# Nanobody design against a DUF4326 domain-containing protein

The surface covered by the binder, a nanobody, was a patch made mostly of loops on a bacterial DUF4326 domain-containing protein, with aromatic side chains lying among charged and polar ones. All structures and binding effects described here were computed, and none was measured.

Target sequence: MNNVLILYPKLFNCYSKFSRKVLKITSSLGAATLVYPDDPNGLIEKFCEESSGKMTNKEFPNWTPDDITHAIIFDDGEEFIEETERLKESKKPLRLIGICITRVINIKTETEYQSEKSTPIYEYIGRGSYWGNPYSMFEEGEDREEVIRKYKYDFDFEKFPNKEKSEVYKLAGKRLGCFCKPQACHGDVLADFLNSWDDGK

Starting nanobody: EVQLVESGGGLVQPGGSLRLSCAASDYTLIYIEMGWYRQAPGKGREFVAAIFLFGTTKYADSVKGRFTISRDNSKNTVYLQMNSLRAEDTAVYYCAALSGDDEAKVYWGQGTQVTVSS

Predicted complex (target, then binder):
């Protein structure tokens, strides 16, 4: 009986990469149960539905290494450090799948980013920046949702006048700095797109 | 609780100059954008100029080359140097500021009258 633990970050939302990697790793196992403490984007459920009964899913919040035969971790280098170490010590078969996660941060609280506009790991995206929201709450009323909706429309339909949508991939894996979090912000449009993007790897 | 205190408006002849100032009273906030809007009689409020946290500026086409916005972050103060003034620049000028917290708020001044008349 194969019980395959799957861990992936909530921000990771790319089914095509998820399914390609899980299928490749599990191809030699035949029928298996996919075990997980959480399935925040429904990726595991969808994979099982598409497996025509070969894979079943089991939510198991309090799993231990003794409950599983194999483990797959989608590894952003940050979220599952303790789980990875615990599984390595247990000698269970473990596959680490490297992923890039783009995160929107509030630089009022993460102050080390306030002095820089762009680095290999960080981009300021507040108003007045290259990726800033051109829709002003002064002119479009005071509704945060409206200015974000207009930004998303322009991004989705390639309406930005001075840049190509394809430039967004330069932001992949960076922290995107704003002052809005935990409130919704236009940076979420960029991060959500990038975290659902299949990098082919 | 944030007060935007404007000064520098007045009456000036065509081709003259004025310098507007606006100070924001709450030093605990980070103002990610400060700027100026104006409203002529019978017209809507229109954008004039903005300056952003890292010094990038933006101007309405109608004022480019004539107006210069600047800010002094140590004083939470924004300035608008208005040169080569024209009759169409006559308006009430409003200071505007956007705070950069998780509940980001837009603040407006009371307005200062600029009149360009011979």
């Amino acid at each position: 009986m194969n019980n395959v633990l799957i861990l992936y970050p909530k921000l990771f939302n790319c089914y095509s990469k998820f399914s390609r990697k899980v299928l490749k790793i599990t191809s030699s196992l035949g029928a298996a149960t996919l075990v997980y403490p959480d399935d925040p984007n429904g990726l595991i459920e969808k994979f099982c539905e598409e497996s025509s009964g070969k894979m079943t899913n089991k939510e198991f919040p309090n799993w231990t290494p003794d409950d599983i035969t194999h483990a797959i971790i989608f590894d952003d280098g940050e979220e599952f450090i303790e789980e990875t170490e615990r599984l390595k010590e247990s000698k269970k078969p473990l596959r680490l799948i490297g992923i890039c996660i783009t995160r929107v941060i509030n630089i009022k609280t993460e102050t080390e980013y306030q002095s820089e506009k762009s680095t290999p790991i960080y981009e300021y995206i507040g108003r007045g920046s290259y990726w800033g929201n051109p829709y002003s709450m002064f002119e479009e009323g005071e509704d945060r949702e409206e200015v974000i909706r207009k930004y998303k429309y322009d991004f989705d339909f390639e309406k930005f006048p001075n840049k190509e949508k394809s430039e967004v991939y330069k932001l992949a894996g960076k922290r995107l700095g704003c002052f809005c979090k935990p409130q919704a912000c236009h940076g979420d449009v960029l991060a959500d797109f990038l975290n659902s993007w299949d990098d082919g790897k | 609780e944030v007060q935007l205190v404007e000064s520098g408006g007045g009456l000036v002849q065509p081709g003259g100059s004025l310098r507007l100032s606006c100070a924001a009273s709450d030093y605990t906030l980070i103002y990610i954008e400060m700027g100026w809007y104006r409203q002529a009689p019978g017209k809507g409020r229109e954008f004039v100029a903005a300056i952003f946290l890292f010094g990038t500026t933006k101007y309405a086409d109608s004022v480019k080359g004539r107006f210069t916005i600047s800010r002094d972050n140590s004083k939470n103060t924004v300035y608008l140097q208005m040169n080569s003034l024209r009759a169409e620049d006559t308006a009430v000028y409003y200071c505007a500021a956007l705070s950069g917290d998780d509940e980001a708020k837009v603040y407006w001044g009371q307005g200062t009258q600029v009149t360009v008349s011979s």

Numbering ran sequentially along each chain, without an antibody scheme. In the starting model, target Phe179 met binder Ile30, Ile32 and Leu53, while target Phe138 lay among binder Glu33, Tyr37, Ala96, Leu98, Val106 and Trp108. Glu33 also formed a salt bridge with target Arg127. In each round, a script applied one or more swaps to the best design so far.

Round 1. Phe52Gln and Asp101Ser were made together. Phe52, in CDR2, had rested on target Arg127 and Gly128, while Asp101, in CDR3, had grazed target Lys108 and Phe179. The double mutant was predicted to bind far less avidly than the starting design and was dropped. It gave no reliable pose to inspect. Losing the ring against the arginine was a plausible cause, but the swaps could not be separated.

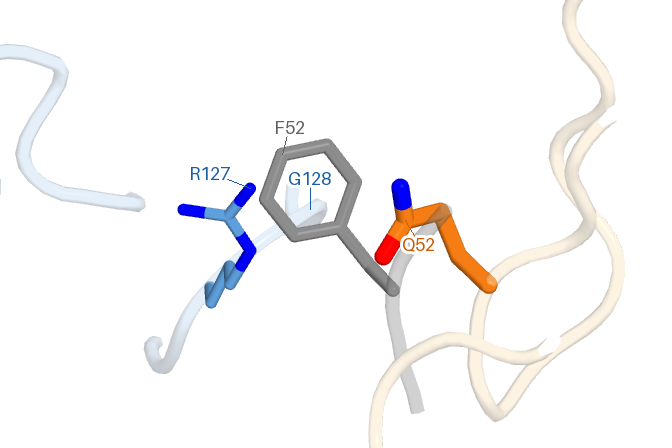
Phe52Gln is shown with the old side chain in gray, the new one in orange, and target Arg127 and Gly128 in blue. Here and below, any dashes link polar atoms that lie close in one sampled model; the text follows the consensus of the predictions, so the two can differ.

Round 2. Ala104Gly removed a CDR3 methyl group from a residue that had brushed target Arg144. With this swap, the modelled association seemed to hold, and the starting design stayed in place. Gly104 lightly touched target Met137 and Arg144, suggesting that the methyl had contributed little.

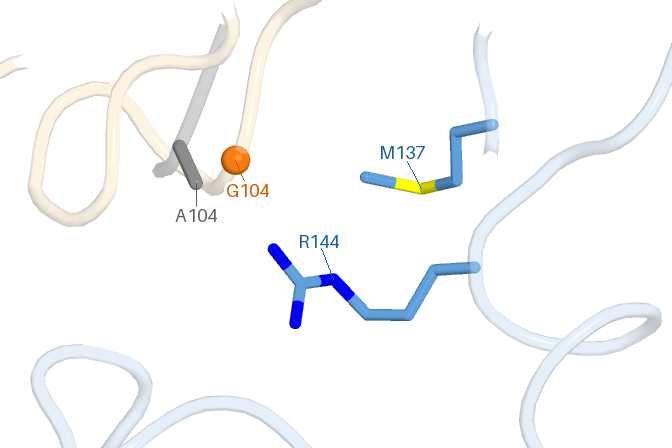
Ala104Gly is shown beside target Met137 and Arg144.

Round 3. Ile32Trp enlarged a CDR1 side chain that had lain against target Phe179. Predicted binding went down sharply, and the swap was discarded. The nanobody could not be placed with confidence, so it remained a guess that the indole was too bulky for the space isoleucine had filled.

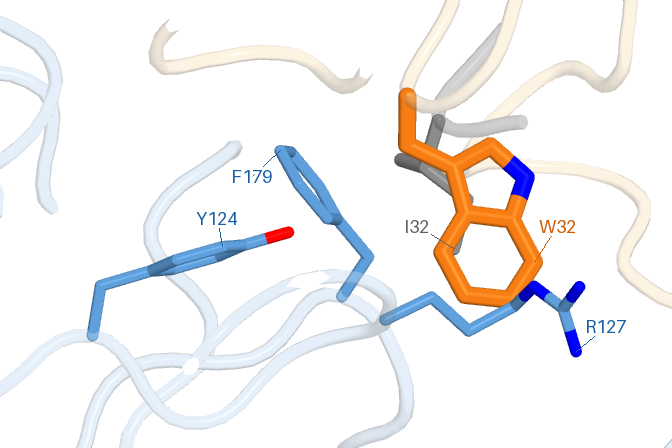
Ile32Trp is shown with target Tyr124, Arg127 and Phe179.

Round 4. Phe52Ser removed the ring lying on target Arg127 and Gly128, and Asp102Phe replaced a CDR3 acid that had contacted target Pro182. Applied to the starting design, the pair strongly disfavored predicted binding and was rejected. No dependable pose emerged. As in round 1, a smaller polar residue at 52 was suspect, although Phe102 may have done harm too.

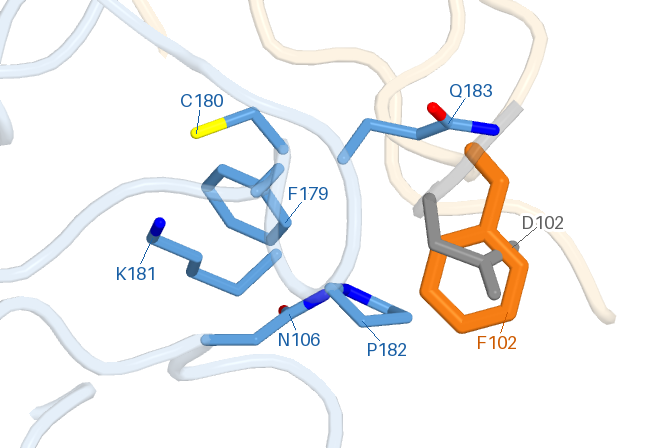
Asp102Phe is shown near target Asn106 and the stretch from Phe179 to Gln183.

Round 5. Lys58Leu took the charge off a CDR2 residue that had only just reached target Pro134. The mutant was expected to bind about as well as the starting design and was not adopted. Leu58 made no lasting contact with the target, consistent with a peripheral position where neither side chain added much.

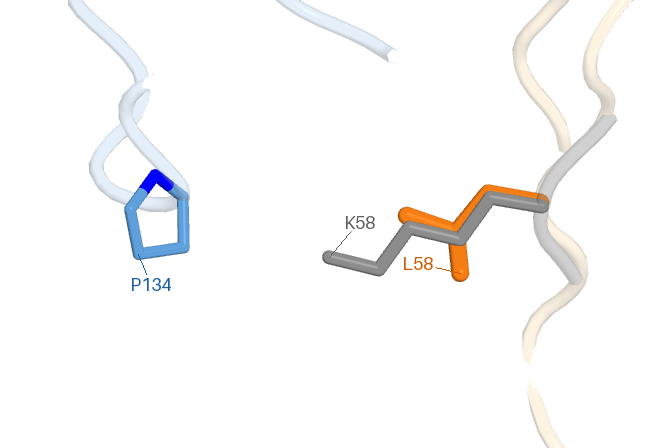
Lys58Leu is shown beside target Pro134.

Round 6. Phe52Glu and Phe54Gln replaced both CDR2 phenylalanines, the first of which had covered target Arg127 and Gly128, and the second target Lys117 and Tyr124. With these swaps, the computed association seemed to deteriorate severely, and neither was kept. There was no trustworthy pose. Two flexible polar side chains probably could not supply the flat, nonpolar surface of the rings.

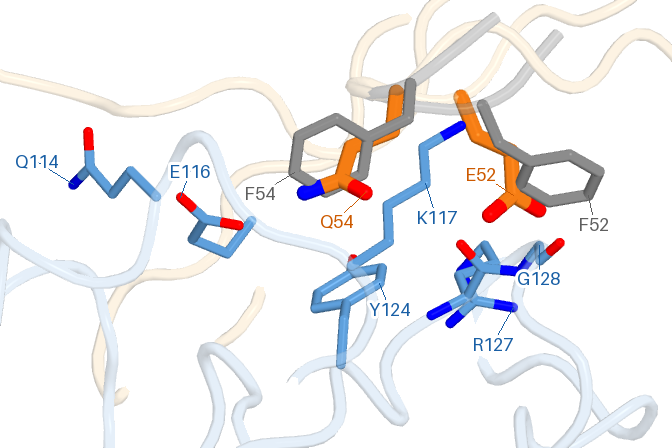
Phe54Gln and Phe52Glu are shown with target residues including Lys117, Tyr124, Arg127 and Gly128.

Round 7. Ala104Gly was combined with Val106Pro in CDR3. Ala104 had skimmed target Arg144, and Val106 had pressed against target Phe138. Predicted binding went up, and this became the best design so far. Pro106 stayed on Phe138, Gly104 grazed target Met137 and Arg144, and binder Asp101 and Glu103 gained contacts with target Lys108 and Gln183, respectively. Since Ala104Gly alone had been neutral, the proline probably mattered, by itself or with the glycine. Its ring restricts the backbone and may have steadied a useful loop shape.

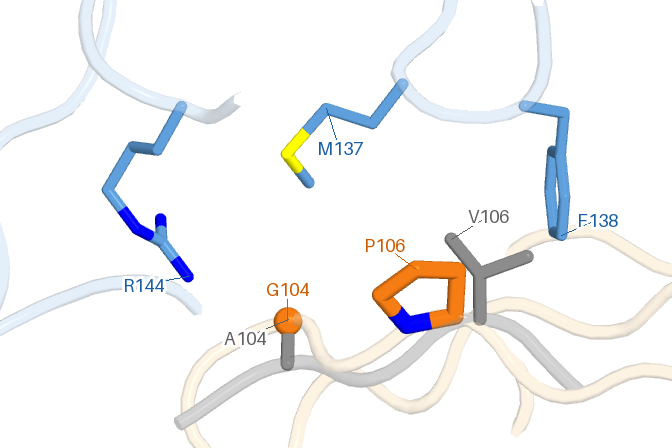
Val106Pro and Ala104Gly are shown with target Met137, Phe138 and Arg144.

Round 8. Ile32Trp was paired with Tyr107Leu. Ile32 had sat on target Phe179, and Tyr107, in CDR3, had made glancing contact with target Phe138. Applied to the best design so far, the pair heavily disfavored modelled binding and was dropped. Trp32 still met Phe179, while Leu107 had no stable contact. CDR2 gained contacts with target Tyr124 and Glu116, but binder Ile30 left Phe179, and binder Asp101 lost its packing and salt bridge with target Lys108. Together with round 3, this implicated the bulky tryptophan.

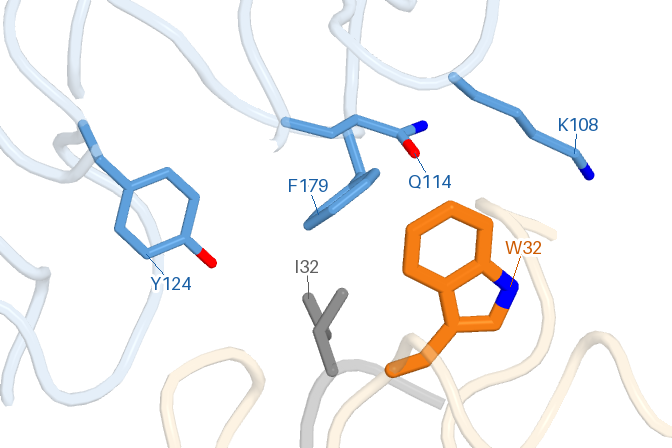
Ile32Trp is shown among target Lys108, Gln114, Tyr124 and Phe179.

Round 9. Phe52Trp put a larger aromatic group where phenylalanine had met target Arg127 and Gly128. The mutant was predicted to bind much less avidly than the best design so far and was set aside. Its pose was uncertain. Aromatic character alone was apparently insufficient, perhaps because packing against a glycine, close to the target backbone, called for a particular ring size.

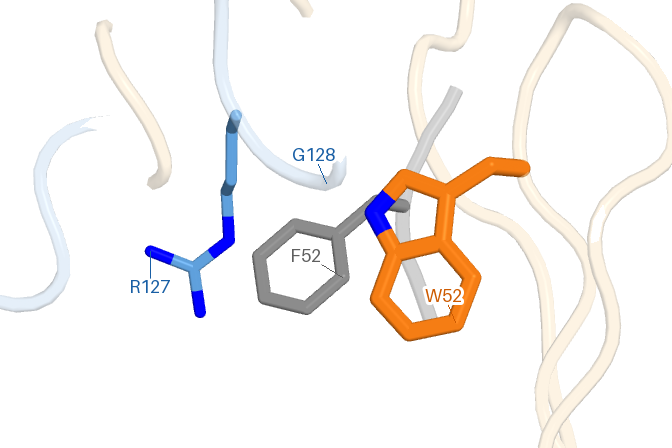
Phe52Trp is shown with target Arg127 and Gly128.

Round 10. Leu53Phe changed a CDR2 residue that had leaned on target Phe179. With this swap, the modelled association seemed to improve, and Phe53 was carried forward. It kept the Phe179 contact and also reached target Gln114 and Tyr124, while binder Phe54 gained target Glu116. The broader ring probably spanned the space between the two target aromatics better than leucine had.

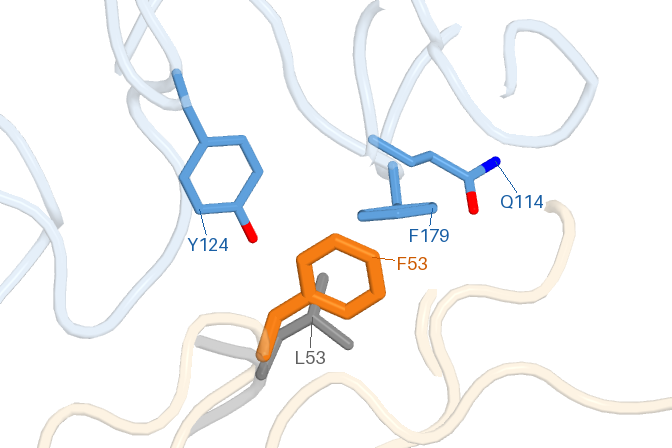
Leu53Phe is shown among target Gln114, Tyr124 and Phe179.

Round 11. Phe52Glu, on its own, put an acid in place of the ring on target Arg127 and Gly128. Computed binding went down steeply, so phenylalanine stayed. Glu52 touched Arg127 without forming a salt bridge and no longer covered Gly128. The pose shifted: binder Phe53 lost target Gln114 and Tyr124, and binder Phe54 traded target Glu116 for target Ile107 and Phe179. An opposite charge near the arginine seemed a poor substitute for a ring that helped seat CDR2.

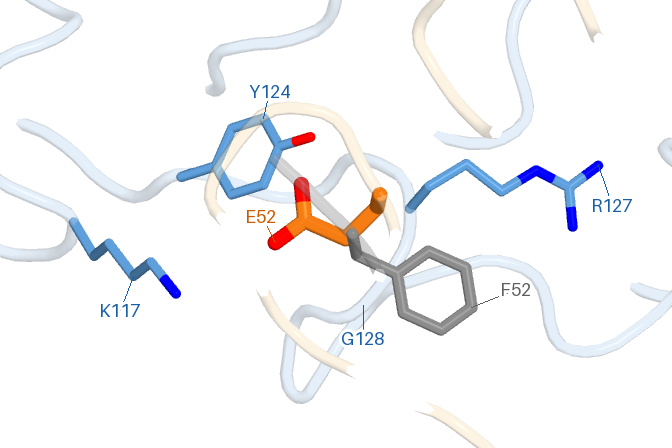
Phe52Glu is shown with target Lys117, Tyr124, Arg127 and Gly128.

Round 12. Ile32Ser placed a small polar residue where isoleucine had contacted target Phe179. Applied to the best design so far, it greatly disfavored predicted binding and was rejected. Ser32 had no persistent contact, and binder Ile30 also left Phe179. Among other rearrangements, binder Asp101 switched its salt bridge from target Lys108 to target Arg144, and binder Glu103 lost a backbone hydrogen bond to that arginine. With serine and tryptophan both faring badly, position 32 appeared to need a medium-sized hydrophobic residue.

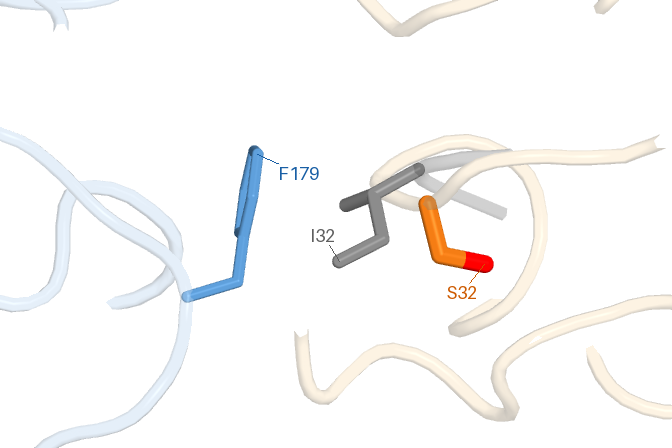
Ile32Ser is shown beside target Phe179.

Round 13. Phe54Asp came with Leu98Val. Phe54 had spread across target Gln114 through Lys117 and Tyr124, while Leu98, in CDR3, had rested on target Phe138. The mutant was expected to bind less avidly than the best design so far and was not kept. Asp54 retained Lys117 and Tyr124 and made a backbone hydrogen bond to the lysine, but Val98 had no lasting contact. The pose moved, taking binder Glu33, Tyr37 and Ala96 off Phe138. Either smaller side chain could have caused the loss by burying less surface.

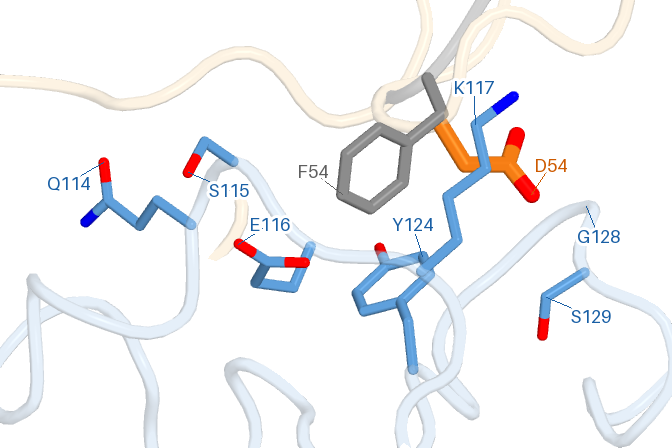
Phe54Asp is shown with target residues including Gln114 through Lys117 and Tyr124.

Round 14. Leu98Met and Tyr107Leu altered two CDR3 residues next to target Phe138, which Leu98 had touched firmly and Tyr107 faintly. With the pair, the computed association seemed to improve, and both swaps were carried forward. Met98 contacted target Met137 as well as Phe138, Leu107 remained marginal, and binder Glu103 gained target Cys180. The longer, flexible methionine may have suited this nonpolar patch, though neither swap was tested alone.

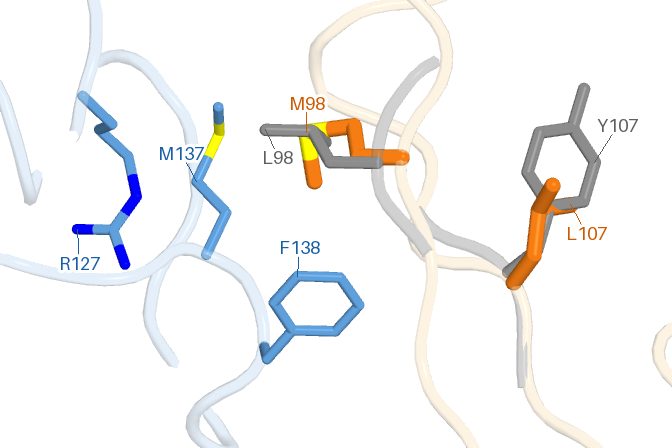
Leu98Met and Tyr107Leu are shown with target Arg127, Met137 and Phe138.

Round 15. Gly100Met added a side chain at a CDR3 position that had scarcely reached target Phe179. Predicted binding went up, making this the best design so far. Met100 lay against target Lys108 and Phe179, and binder Glu103 also met Phe179. Binder Ile30 lost Phe179, binder Met98 lost target Met137, and binder Asp101 kept only its salt bridge to Lys108. Covering the aromatic ring and the lysine's hydrocarbon stem probably outweighed those losses.

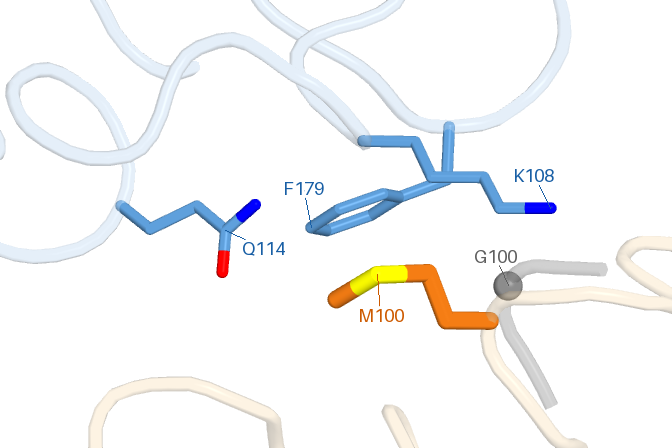
Gly100Met is shown among target Lys108, Gln114 and Phe179.

Round 16. Phe53Met and Asp101Leu were made together. Phe53 had contacted target Gln114, Tyr124 and Phe179, and Asp101 had paired with the charge on target Lys108. Applied to the best design so far, the swaps disfavored modelled binding and were dropped. Met53 kept the same neighbors, and Leu101 touched the lysine but could not form a salt bridge. The missing charge, the loss of a rigid ring, or both could have been responsible.

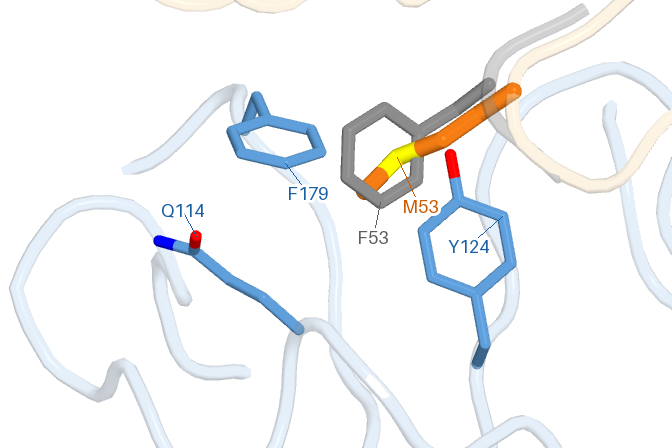
Phe53Met is shown with target Gln114, Tyr124 and Phe179.

Round 17. Phe54Trp enlarged the ring that had covered target Gln114 through Lys117 and Tyr124. The mutant was predicted to bind far less avidly than the best design so far and was discarded. Trp54 touched the same residues, so its own contacts did not explain the drop. Elsewhere, binder Phe53 lost target Gln114, and binder Glu103 lost both target Cys180 and its salt bridge with target Arg144, hinting that the added bulk disturbed the wider fit.

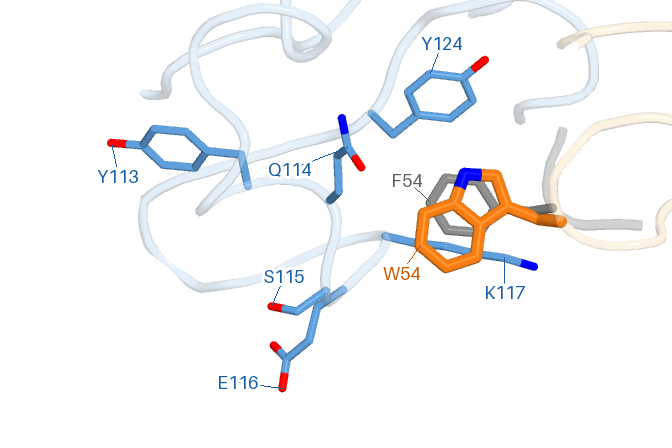
Phe54Trp is shown with target Tyr113 through Lys117 and Tyr124.

Round 18. Ile32Arg and Phe52Leu replaced the isoleucine on target Phe179 and the ring on target Arg127 and Gly128. With these swaps, the predicted association seemed to deteriorate greatly, and neither was retained. No convincing pose was found. A long, charged residue at a nonpolar contact and the loss of a flat ring were both plausible causes.

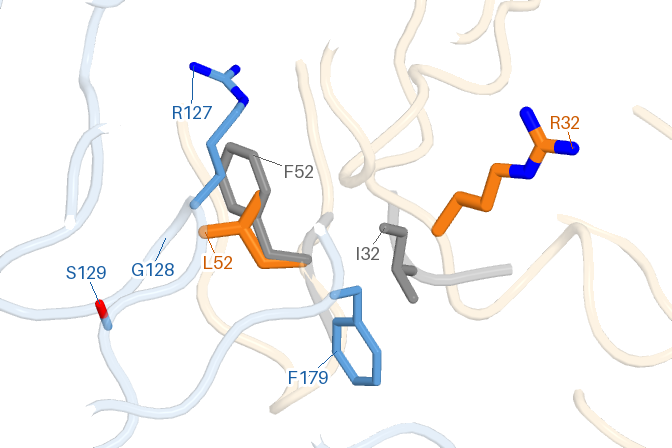
Phe52Leu and Ile32Arg are laid onto the earlier design's pose, with target Arg127, Gly128, Ser129 and Phe179.

The best design overall came from round 15 and carried Leu53Phe, Leu98Met, Gly100Met, Ala104Gly, Val106Pro and Tyr107Leu. It was predicted to bind far better than the starting nanobody, and its interface was modelled with confidence.

Final nanobody: EVQLVESGGGLVQPGGSLRLSCAASDYTLIYIEMGWYRQAPGKGREFVAAIFFFGTTKYADSVKGRFTISRDNSKNTVYLQMNSLRAEDTAVYYCAAMSMDDEGKPLWGQGTQVTVSS

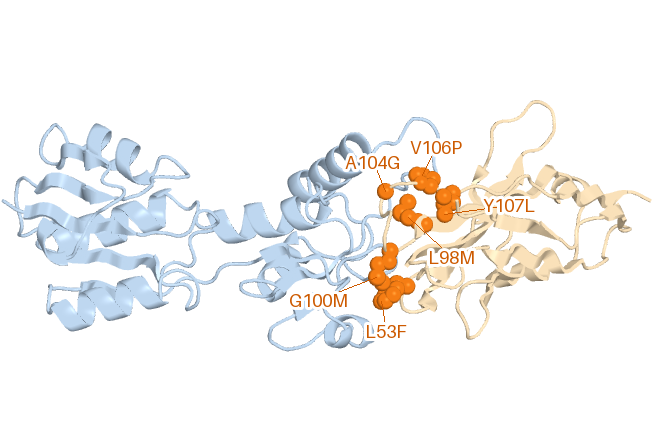
The whole final complex is shown with the target in pale blue, the binder in pale orange, and side chains that differ from the start as orange spheres.

The predictions favored well-fitted hydrophobic cover on two target phenylalanines. Around target Phe179, that meant a medium-sized aliphatic residue at binder position 32, phenylalanine at 53 and methionine at 100. Target Phe138 was enclosed by binder Glu33, Tyr37, Ala96, Met98, Pro106 and Trp108, although Met98 and Pro106 each arrived with a second swap. In CDR2, phenylalanine was also preferred at 52, on target Arg127 and Gly128, and at 54, along target Gln114 through Lys117 and Tyr124.

The favored design also matched binder acids to target bases: Glu33 to Arg127, Asp101 to Lys108 and Glu103 to Arg144. Binder Thr56 added a hydrogen bond to the backbone of target Gly128, but none of these polar contacts was tested in isolation. The predictions argued against replacing binder Phe52, putting tryptophan at 32, 52 or 54, or making position 32 small and polar. Extra bulk was favored at 53 and 100, where it reached additional target surface.